Interviewer: The target is the chemotaxis protein CheW from Betaproteobacteria.

Target sequence: MSANPHDAFGFGDEAHAEQAKREFLTCRLGDELYGIDILRVQEIRGVEQVTRVPGVAPFVRGVINLRGAIVPIVDLGLMFGFPEPLVLADASAVVLNGGRRLVGLVVNAVSDVVALTDEQIAPAPDFGNAAVGAALAGIGRHEDQTLLLLDVEHLLARIREGRERT

Starting minibinder: RLPLVSPESAYEKMSLFARDAGKYESVRIIVSPDPDDPEGRRYRVRVHFKDKNGREFERSFVYDRNQ

Here is the predicted structure of the unmutated complex.
Amino acid sequence: MSANPHDAFGFGDEAHAEQAKREFLTCRLGDELYGIDILRVQEIRGVEQVTRVPGVAPFVRGVINLRGAIVPIVDLGLMFGFPEPLVLADASAVVLNGGRRLVGLVVNAVSDVVALTDEQIAPAPDFGNAAVGAALAGIGRHEDQTLLLLDVEHLLARIREGRERT
Amino acid sequence: RLPLVSPESAYEKMSLFARDAGKYESVRIIVSPDPDDPEGRRYRVRVHFKDKNGREFERSFVYDRNQ
């Protein structure tokens, strides 16, 4: 016996028993389950009193007044190429902290808060729908379910671009 | 002092609040580092409910992400 299985630990990337866990709010959009980093979530609410704004990208459904802040309401389904807007009366808004501004993402429903280890997260594959693929930070596995983990910074950047259109 | 709960209990509580959000006008679930934890391992969860009549309720607890 000339080698130990532990020889594979020479890279300094540790397979320590302690792994950083990341918590996600799970959301249903269409037939898929998405994950949003819980530390980016400010609030979950119903979608009411949306004021339309002309000259913006179609996925910007308008704005709401949230305690004095003007918060854009973004239809994540439209952003991902759904043929029809989400029905707001049946939907939920996940209000995200976008740095200096809040953004409300509309999804069909929210469901759980789960924690994933690094071993439960894989890189998003590079295939198919470029709009969805570009918006993913990774693919999570929790029990028997696959989570499409959203890249919040990418979404915020795309929303900023969409608000500048005429 | 805020109650310290297990991570599993914290996730279950937040999941219930998230799923029940439609019963309220809003449910704010705010997770932040616990300022009273010198080791930087605990997170404070503050849940603020506003019902459809405008009445407000709050629950808070802490959990250690690494337990």

Designer: Every structure and binding outcome here is a prediction from a modelled interface, not a measurement.

Interviewer: What does Asn66→Trp do in the binder's terminal loop?

Designer: It is predicted to bind more tightly. Asn66 only grazes the target's Glu18 and Gln19, whereas tryptophan rests against Gln19 and Ala20, so the broad ring probably helps by covering more surface. This variant becomes the parent sequence.

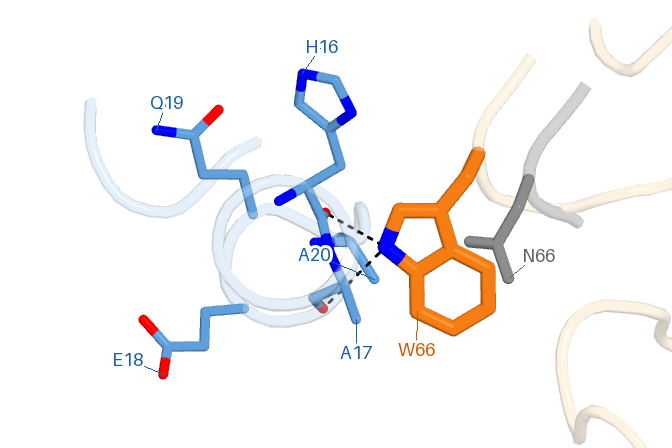
Asn66→Trp beside target residues His16 to Ala20, with the old side chain gray, the new one orange and the target blue. In every panel, a dashed line is a polar contact in that particular model; only those that persist from model to model count as bonds in the text.

Interviewer: And Arg19→Glu, in the binder's helix?

Designer: It ranks far lower and is dropped. Both side chains touch the target's Ser111, but arginine forms a salt bridge with the neighbouring Asp112, while glutamate brings a second negative charge close to it. Trading attraction for repulsion likely explains the loss.

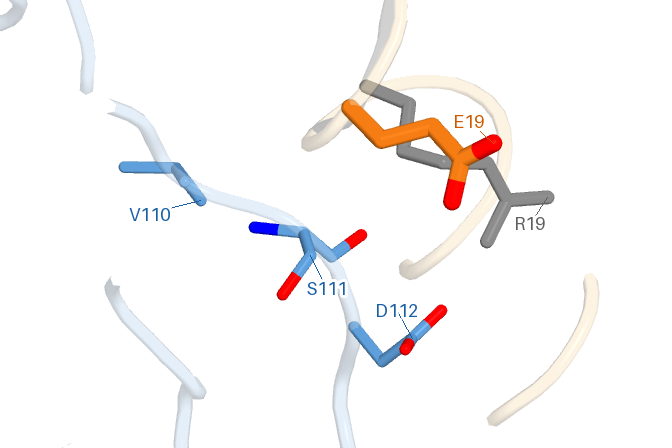
Arg19→Glu with the target's Val110, Ser111 and Asp112.

Interviewer: What about Met14→Leu/Arg65→Phe?

Designer: The pair is expected to hurt badly, so the parent sequence stays. In the parent, Met14 leans from the helix onto the target's Val113, and Arg65 in the terminal loop hydrogen-bonds to the target's Lys21 backbone and forms a salt bridge with Glu23. Phenylalanine's side chain can do neither. The variant cannot be placed reliably, though, and this result alone doesn't separate the swaps.

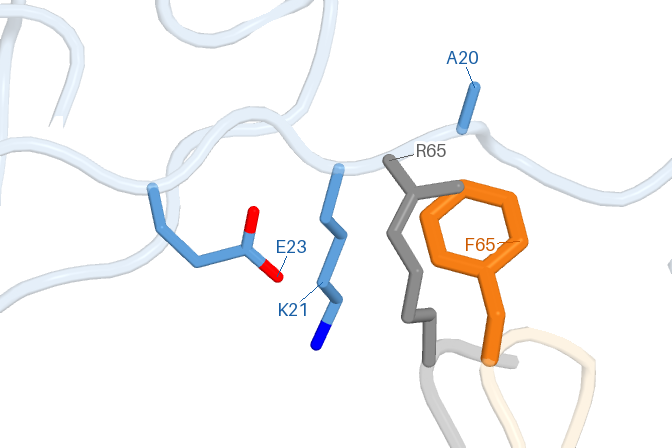
Arg65→Phe near the target's Ala20, Lys21 and Glu23.

Interviewer: And Met14→Leu by itself?

Designer: That ranks higher and is carried forward. Leucine touches the target's Val113 just as methionine does, so the contacts don't explain the gain, though a less flexible hydrophobic side chain may suit the spot. It also points to Phe65 as the likely trouble in the previous pair.

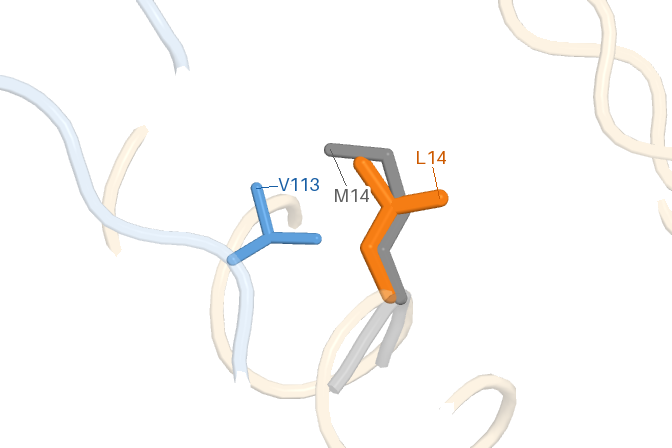
Met14→Leu beside the target's Val113.

Interviewer: How does Ser15→Ala/Ala18→Pro fare?

Designer: It is predicted to bind far more weakly, and is discarded. The binder's Ser15 lies against the target's Asp112 and hydrogen-bonds to the Val113 backbone, while Ala18 just brushes the target's Leu25, Ile44, Val110 and Ser111. Alanine lacks serine's hydroxyl, and proline tends to disrupt helices. Either could be responsible, and no dependable bound structure emerges to show which.

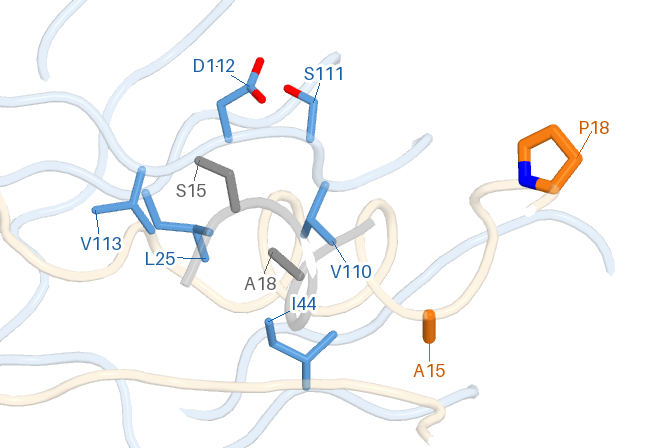
Ser15→Ala/Ala18→Pro laid onto the parent's pose, near the target's Leu25, Ile44 and Val110 to Val113.

Interviewer: What happens with Ser15→Asn/Ser26→Ile?

Designer: This ranks far lower, leaving the parent sequence in place. Ser26, on the binder's first strand, touches the target's Glu43, but the variant's placement is too uncertain to give new contacts. Both variants replacing Ser15 fare badly, suggesting its small hydrogen-bonding side chain matters, although each carries a second swap.

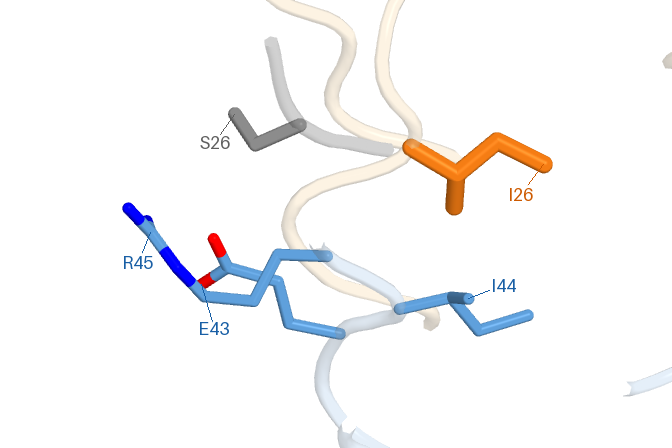
Ser26→Ile laid onto the parent's pose, near the target's Glu43, Ile44 and Arg45.

Interviewer: And Arg28→His/Ile29→Lys/Tyr43→His, across the binder's first two strands?

Designer: Together they are expected to hurt a great deal, and none is kept. His28 still touches the target's Glu43 and Arg67 and adds Gln42. Lys29 retains the backbone hydrogen bond to Gln42 but loses isoleucine's hydrophobic contact with the target's Ile44. The binder's His43 stays against the target's Leu39 and hydrogen-bonds to Glu23, which tyrosine simply touches. The whole binder shifts, and its Arg65 loses the bond to the target's Lys21 backbone, so the cost may extend beyond the swapped positions.

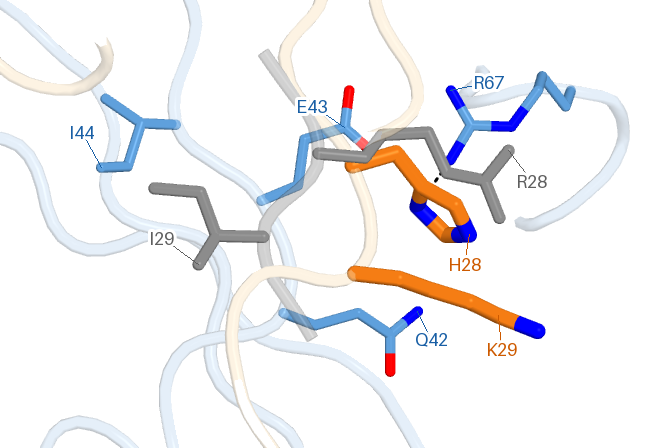
Arg28→His and Ile29→Lys with the target's Gln42, Glu43, Ile44 and Arg67.

Interviewer: What comes of Tyr11→Leu/Ser26→Trp?

Designer: Tighter binding is predicted, and this becomes the parent sequence. In the helix, Leu11 gives up tyrosine's hydrogen bond and contact with the target's Glu23, keeps Ala115 and picks up Val113. Trp26 spans the target's Glu43 and Arg45, where serine reaches only Glu43. The binder's Ile30 and Tyr63 also gain contact with the target's Gln42 and Glu23, respectively. Broader packing seems to outweigh the lost bond, but the credit belongs to the pair.

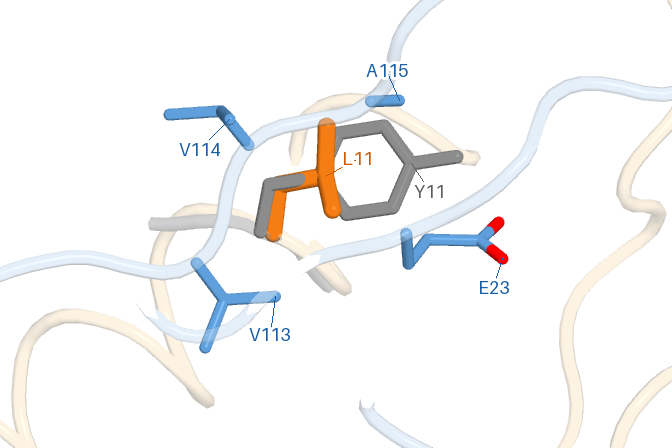
Tyr11→Leu with the target's Glu23, Val113, Val114 and Ala115.

Interviewer: How about Glu12→Ala/Ile29→Leu/Tyr43→Arg?

Designer: It ranks about the same, so the parent stands. Binder position 12 has no lasting target contact either way. Leu29 keeps the backbone bond to the target's Gln42 and adds contact with Ile38. Arg43 forms a salt bridge with the target's Glu23 and, like tyrosine, touches Leu39. These additions bring no net gain.

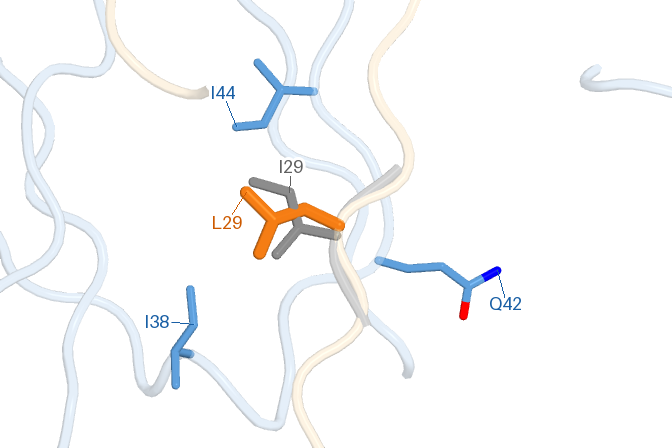
Ile29→Leu, one of this variant's swaps, with the target's Ile38, Gln42 and Ile44.

Interviewer: And Ile29→Leu alone?

Designer: Predicted binding is essentially unchanged, and Ile29 stays. Leucine again reaches the target's Ile38 and preserves the backbone bond to Gln42, so either hydrophobic residue seems to serve. The other two swaps in the previous variant therefore look roughly neutral as a pair.

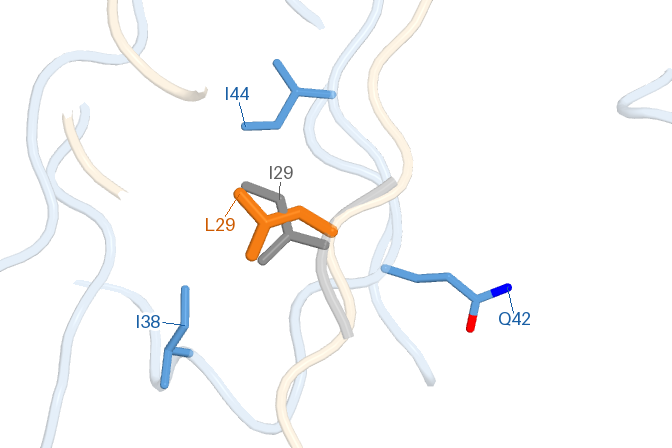
Ile29→Leu on its own, near the target's Ile38, Gln42 and Ile44.

Interviewer: What does Leu14→Ala/Arg19→His/Ala21→Lys do to the helix?

Designer: Much weaker binding is predicted, with no trustworthy placement, and the variant is set aside. In the parent, Leu14 meets the target's Val113, Arg19 holds Ser111 and Asp112, and Ala21 sits against Ile44. The swaps shrink a hydrophobic side chain, remove a dependable positive charge and put a long charged group by a nonpolar one. Any of these could contribute.

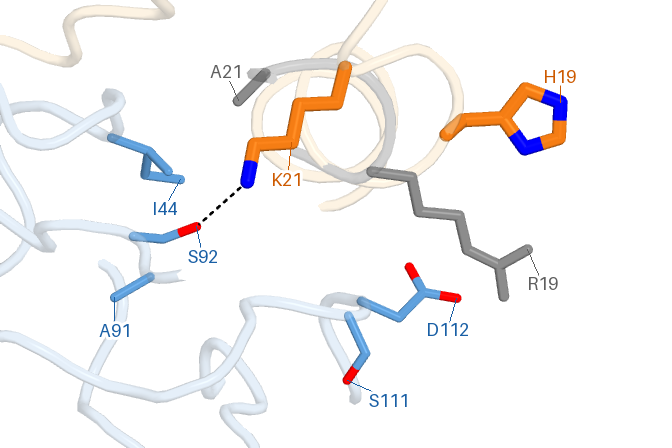
Arg19→His and Ala21→Lys near the target's Ile44, Ala91, Ser92, Ser111 and Asp112.

Interviewer: And Glu8→Ala, early in the same helix?

Designer: It is expected to make little difference, and isn't adopted. Neither side chain keeps a contact with the target, which probably explains why.

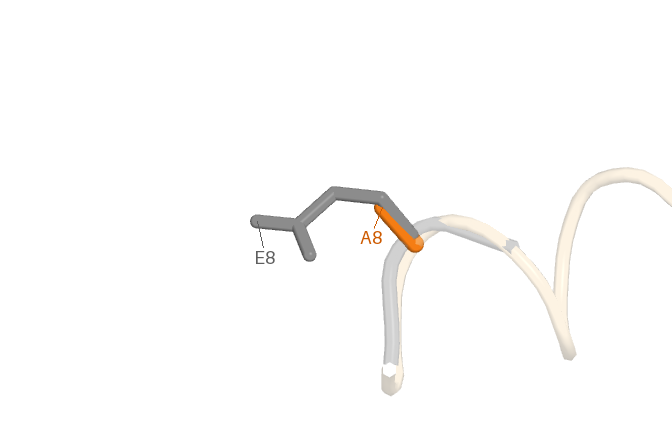
Glu8→Ala, with no target residue close enough to be drawn.

Interviewer: What about Pro7→Leu/Asp20→Asn/Trp66→Asn?

Designer: It ranks higher and takes over as the parent sequence. Leu7 reaches from the helix to the target's Lys21 and Glu23, where proline makes no steady contact. Position 20 stays uninvolved, and Asn66 gives up tryptophan's packing, again only skimming the target's Glu18 and Gln19. The binder's Leu11 gains the target's Val114 and Arg65 settles against Lys21 and Glu23, while Tyr43 loses touch with Glu23. Leu7 is a plausible source of the gain, but no variant isolates it. Tryptophan at 66, helpful earlier, appears dispensable in this combination.

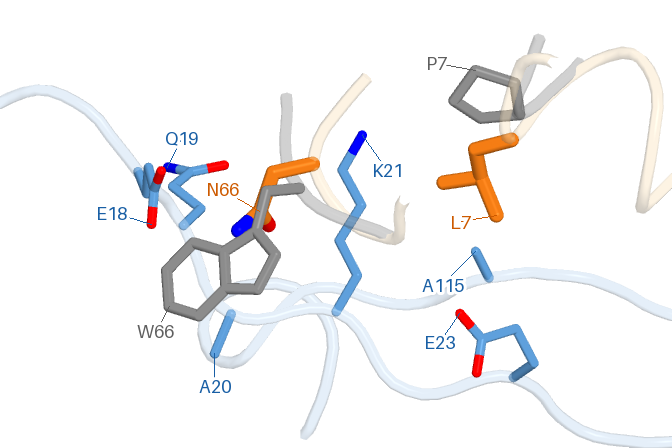
Pro7→Leu and Trp66→Asn with the target's Glu18 to Lys21, Glu23 and Ala115.

Interviewer: How does Arg28→Lys compare?

Designer: It ranks level with the parent, which is retained. Arginine touches the target's Glu43 and forms a salt bridge with it. Lysine loses both interactions, and each sits near the target's like-charged Arg67. That bridge may therefore contribute little.

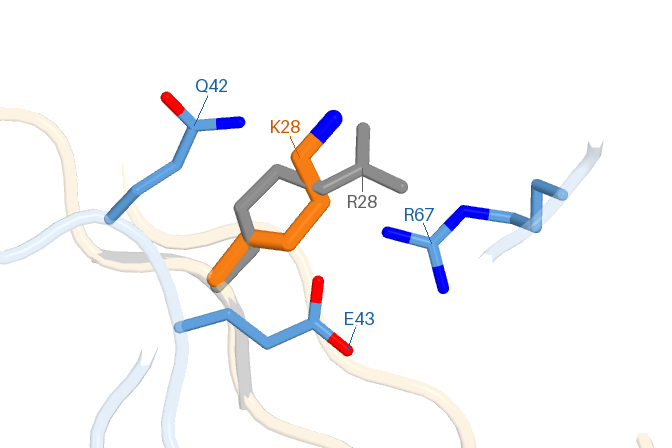
Arg28→Lys with the target's Gln42, Glu43 and Arg67.

Interviewer: And Glu25→Asp, on the same strand?

Designer: No real change in binding is predicted, so Glu25 remains. Both acids hardly reach the target's Arg45 and Gly46, and shortening one likely leaves the interface much as it is.

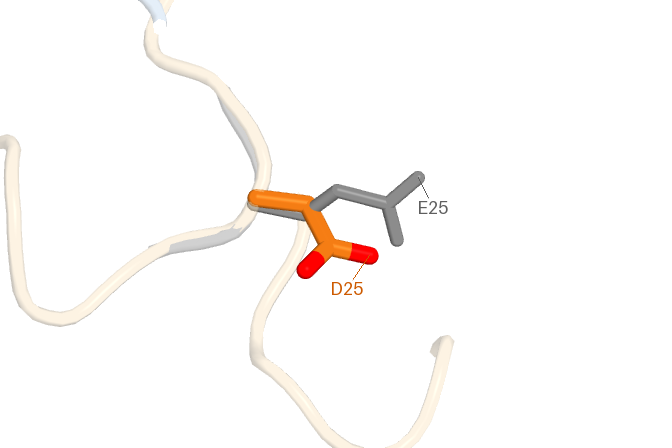
Glu25→Asp, with no target residue near enough to be shown.

Interviewer: What does Ala18→Met/Arg41→Ser/Arg65→Asn do?

Designer: It is expected to hurt severely, and is not kept. Met18 presses against the target's Leu25, Ile44 and Val110, which alanine only brushes. Loop position 41 stays out of steady contact. Asn65 holds on to the target's Lys21 but loses Glu23, salt bridge included. The binder's Ala21, Ile30 and Val31 also lose their respective contacts with the target's Ile44, Gln42 and Ile38. Methionine may wedge the surfaces apart, the missing bridge may be costly, or both.

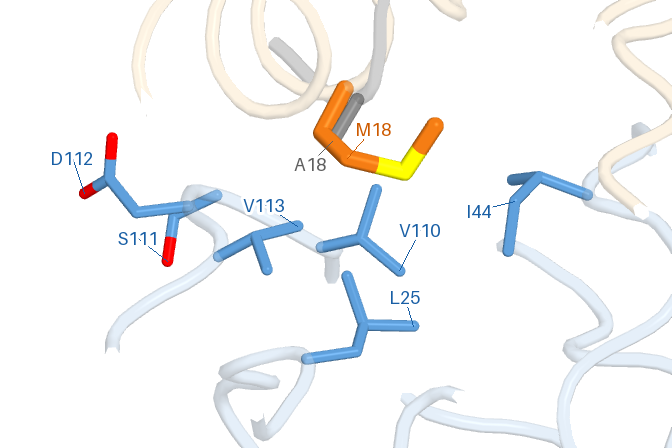
Ala18→Met among the target's Leu25, Ile44 and Val110 to Val113.

Interviewer: And Ser32→Leu, on the first strand?

Designer: It ranks about even, and Ser32 stays. Serine grazes the target's Leu39, and leucine forms no lasting contact, so the extra hydrophobic bulk seems to go unused.

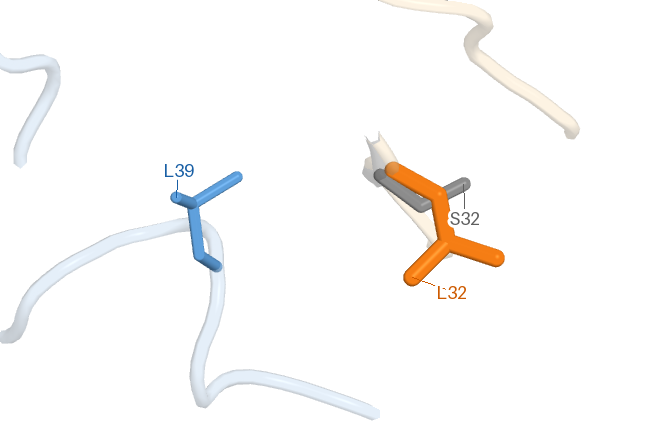
Ser32→Leu near the target's Leu39.

Interviewer: Which design comes out best overall?

Designer: The current parent sequence, which ranks far higher than the start and has a confidently modelled interface. It carries Pro7→Leu/Tyr11→Leu/Met14→Leu/Asp20→Asn/Ser26→Trp, with position 66 back at asparagine.

Final sequence: RLPLVSLESALEKLSLFARNAGKYEWVRIIVSPDPDDPEGRRYRVRVHFKDKNGREFERSFVYDRNQ

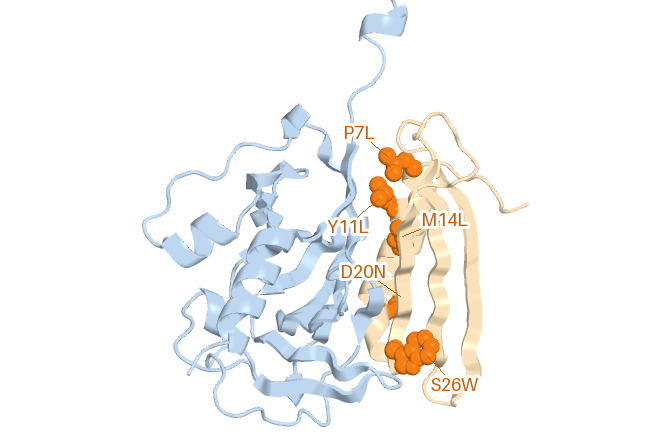
The whole final complex, with the target pale blue, the binder pale orange and side chains that differ from the start as orange spheres.

Interviewer: So what does this target want from a binder?

Designer: The predictions favor a leucine-rich helix face, with Leu11 and Leu14 over the target's Val113 to Ala115 patch and Leu7 against Lys21 and Glu23. Further along, they favor Arg19 opposite the target's Asp112 and, less certainly, Ser15 bonding to the Val113 backbone and small residues at 18 and 21.

The binder's first strand pairs with the target through backbone bonds, Val27 to Ile44 and Ile29 to Gln42. Around that pairing, the best model has a broad Trp26 over the target's Glu43 and Arg45, Ile30 against Gln42, hydrophobic Val31 against Ile38 and Leu39, and the binder's Tyr43 also on Leu39. The target's Glu23 is met by a hydrogen bond from Tyr63 and a salt bridge from Arg65.

The clearest thing to avoid is a negative charge at binder position 19, followed by phenylalanine at 65. Any loss of Arg65 or Ser15, proline or bulk at 18, and lysine at 21 or 29 also look risky, though that evidence comes from combined swaps. The single swaps at 8, 25 and 32, where the binder scarcely meets the target, offer no predicted gain.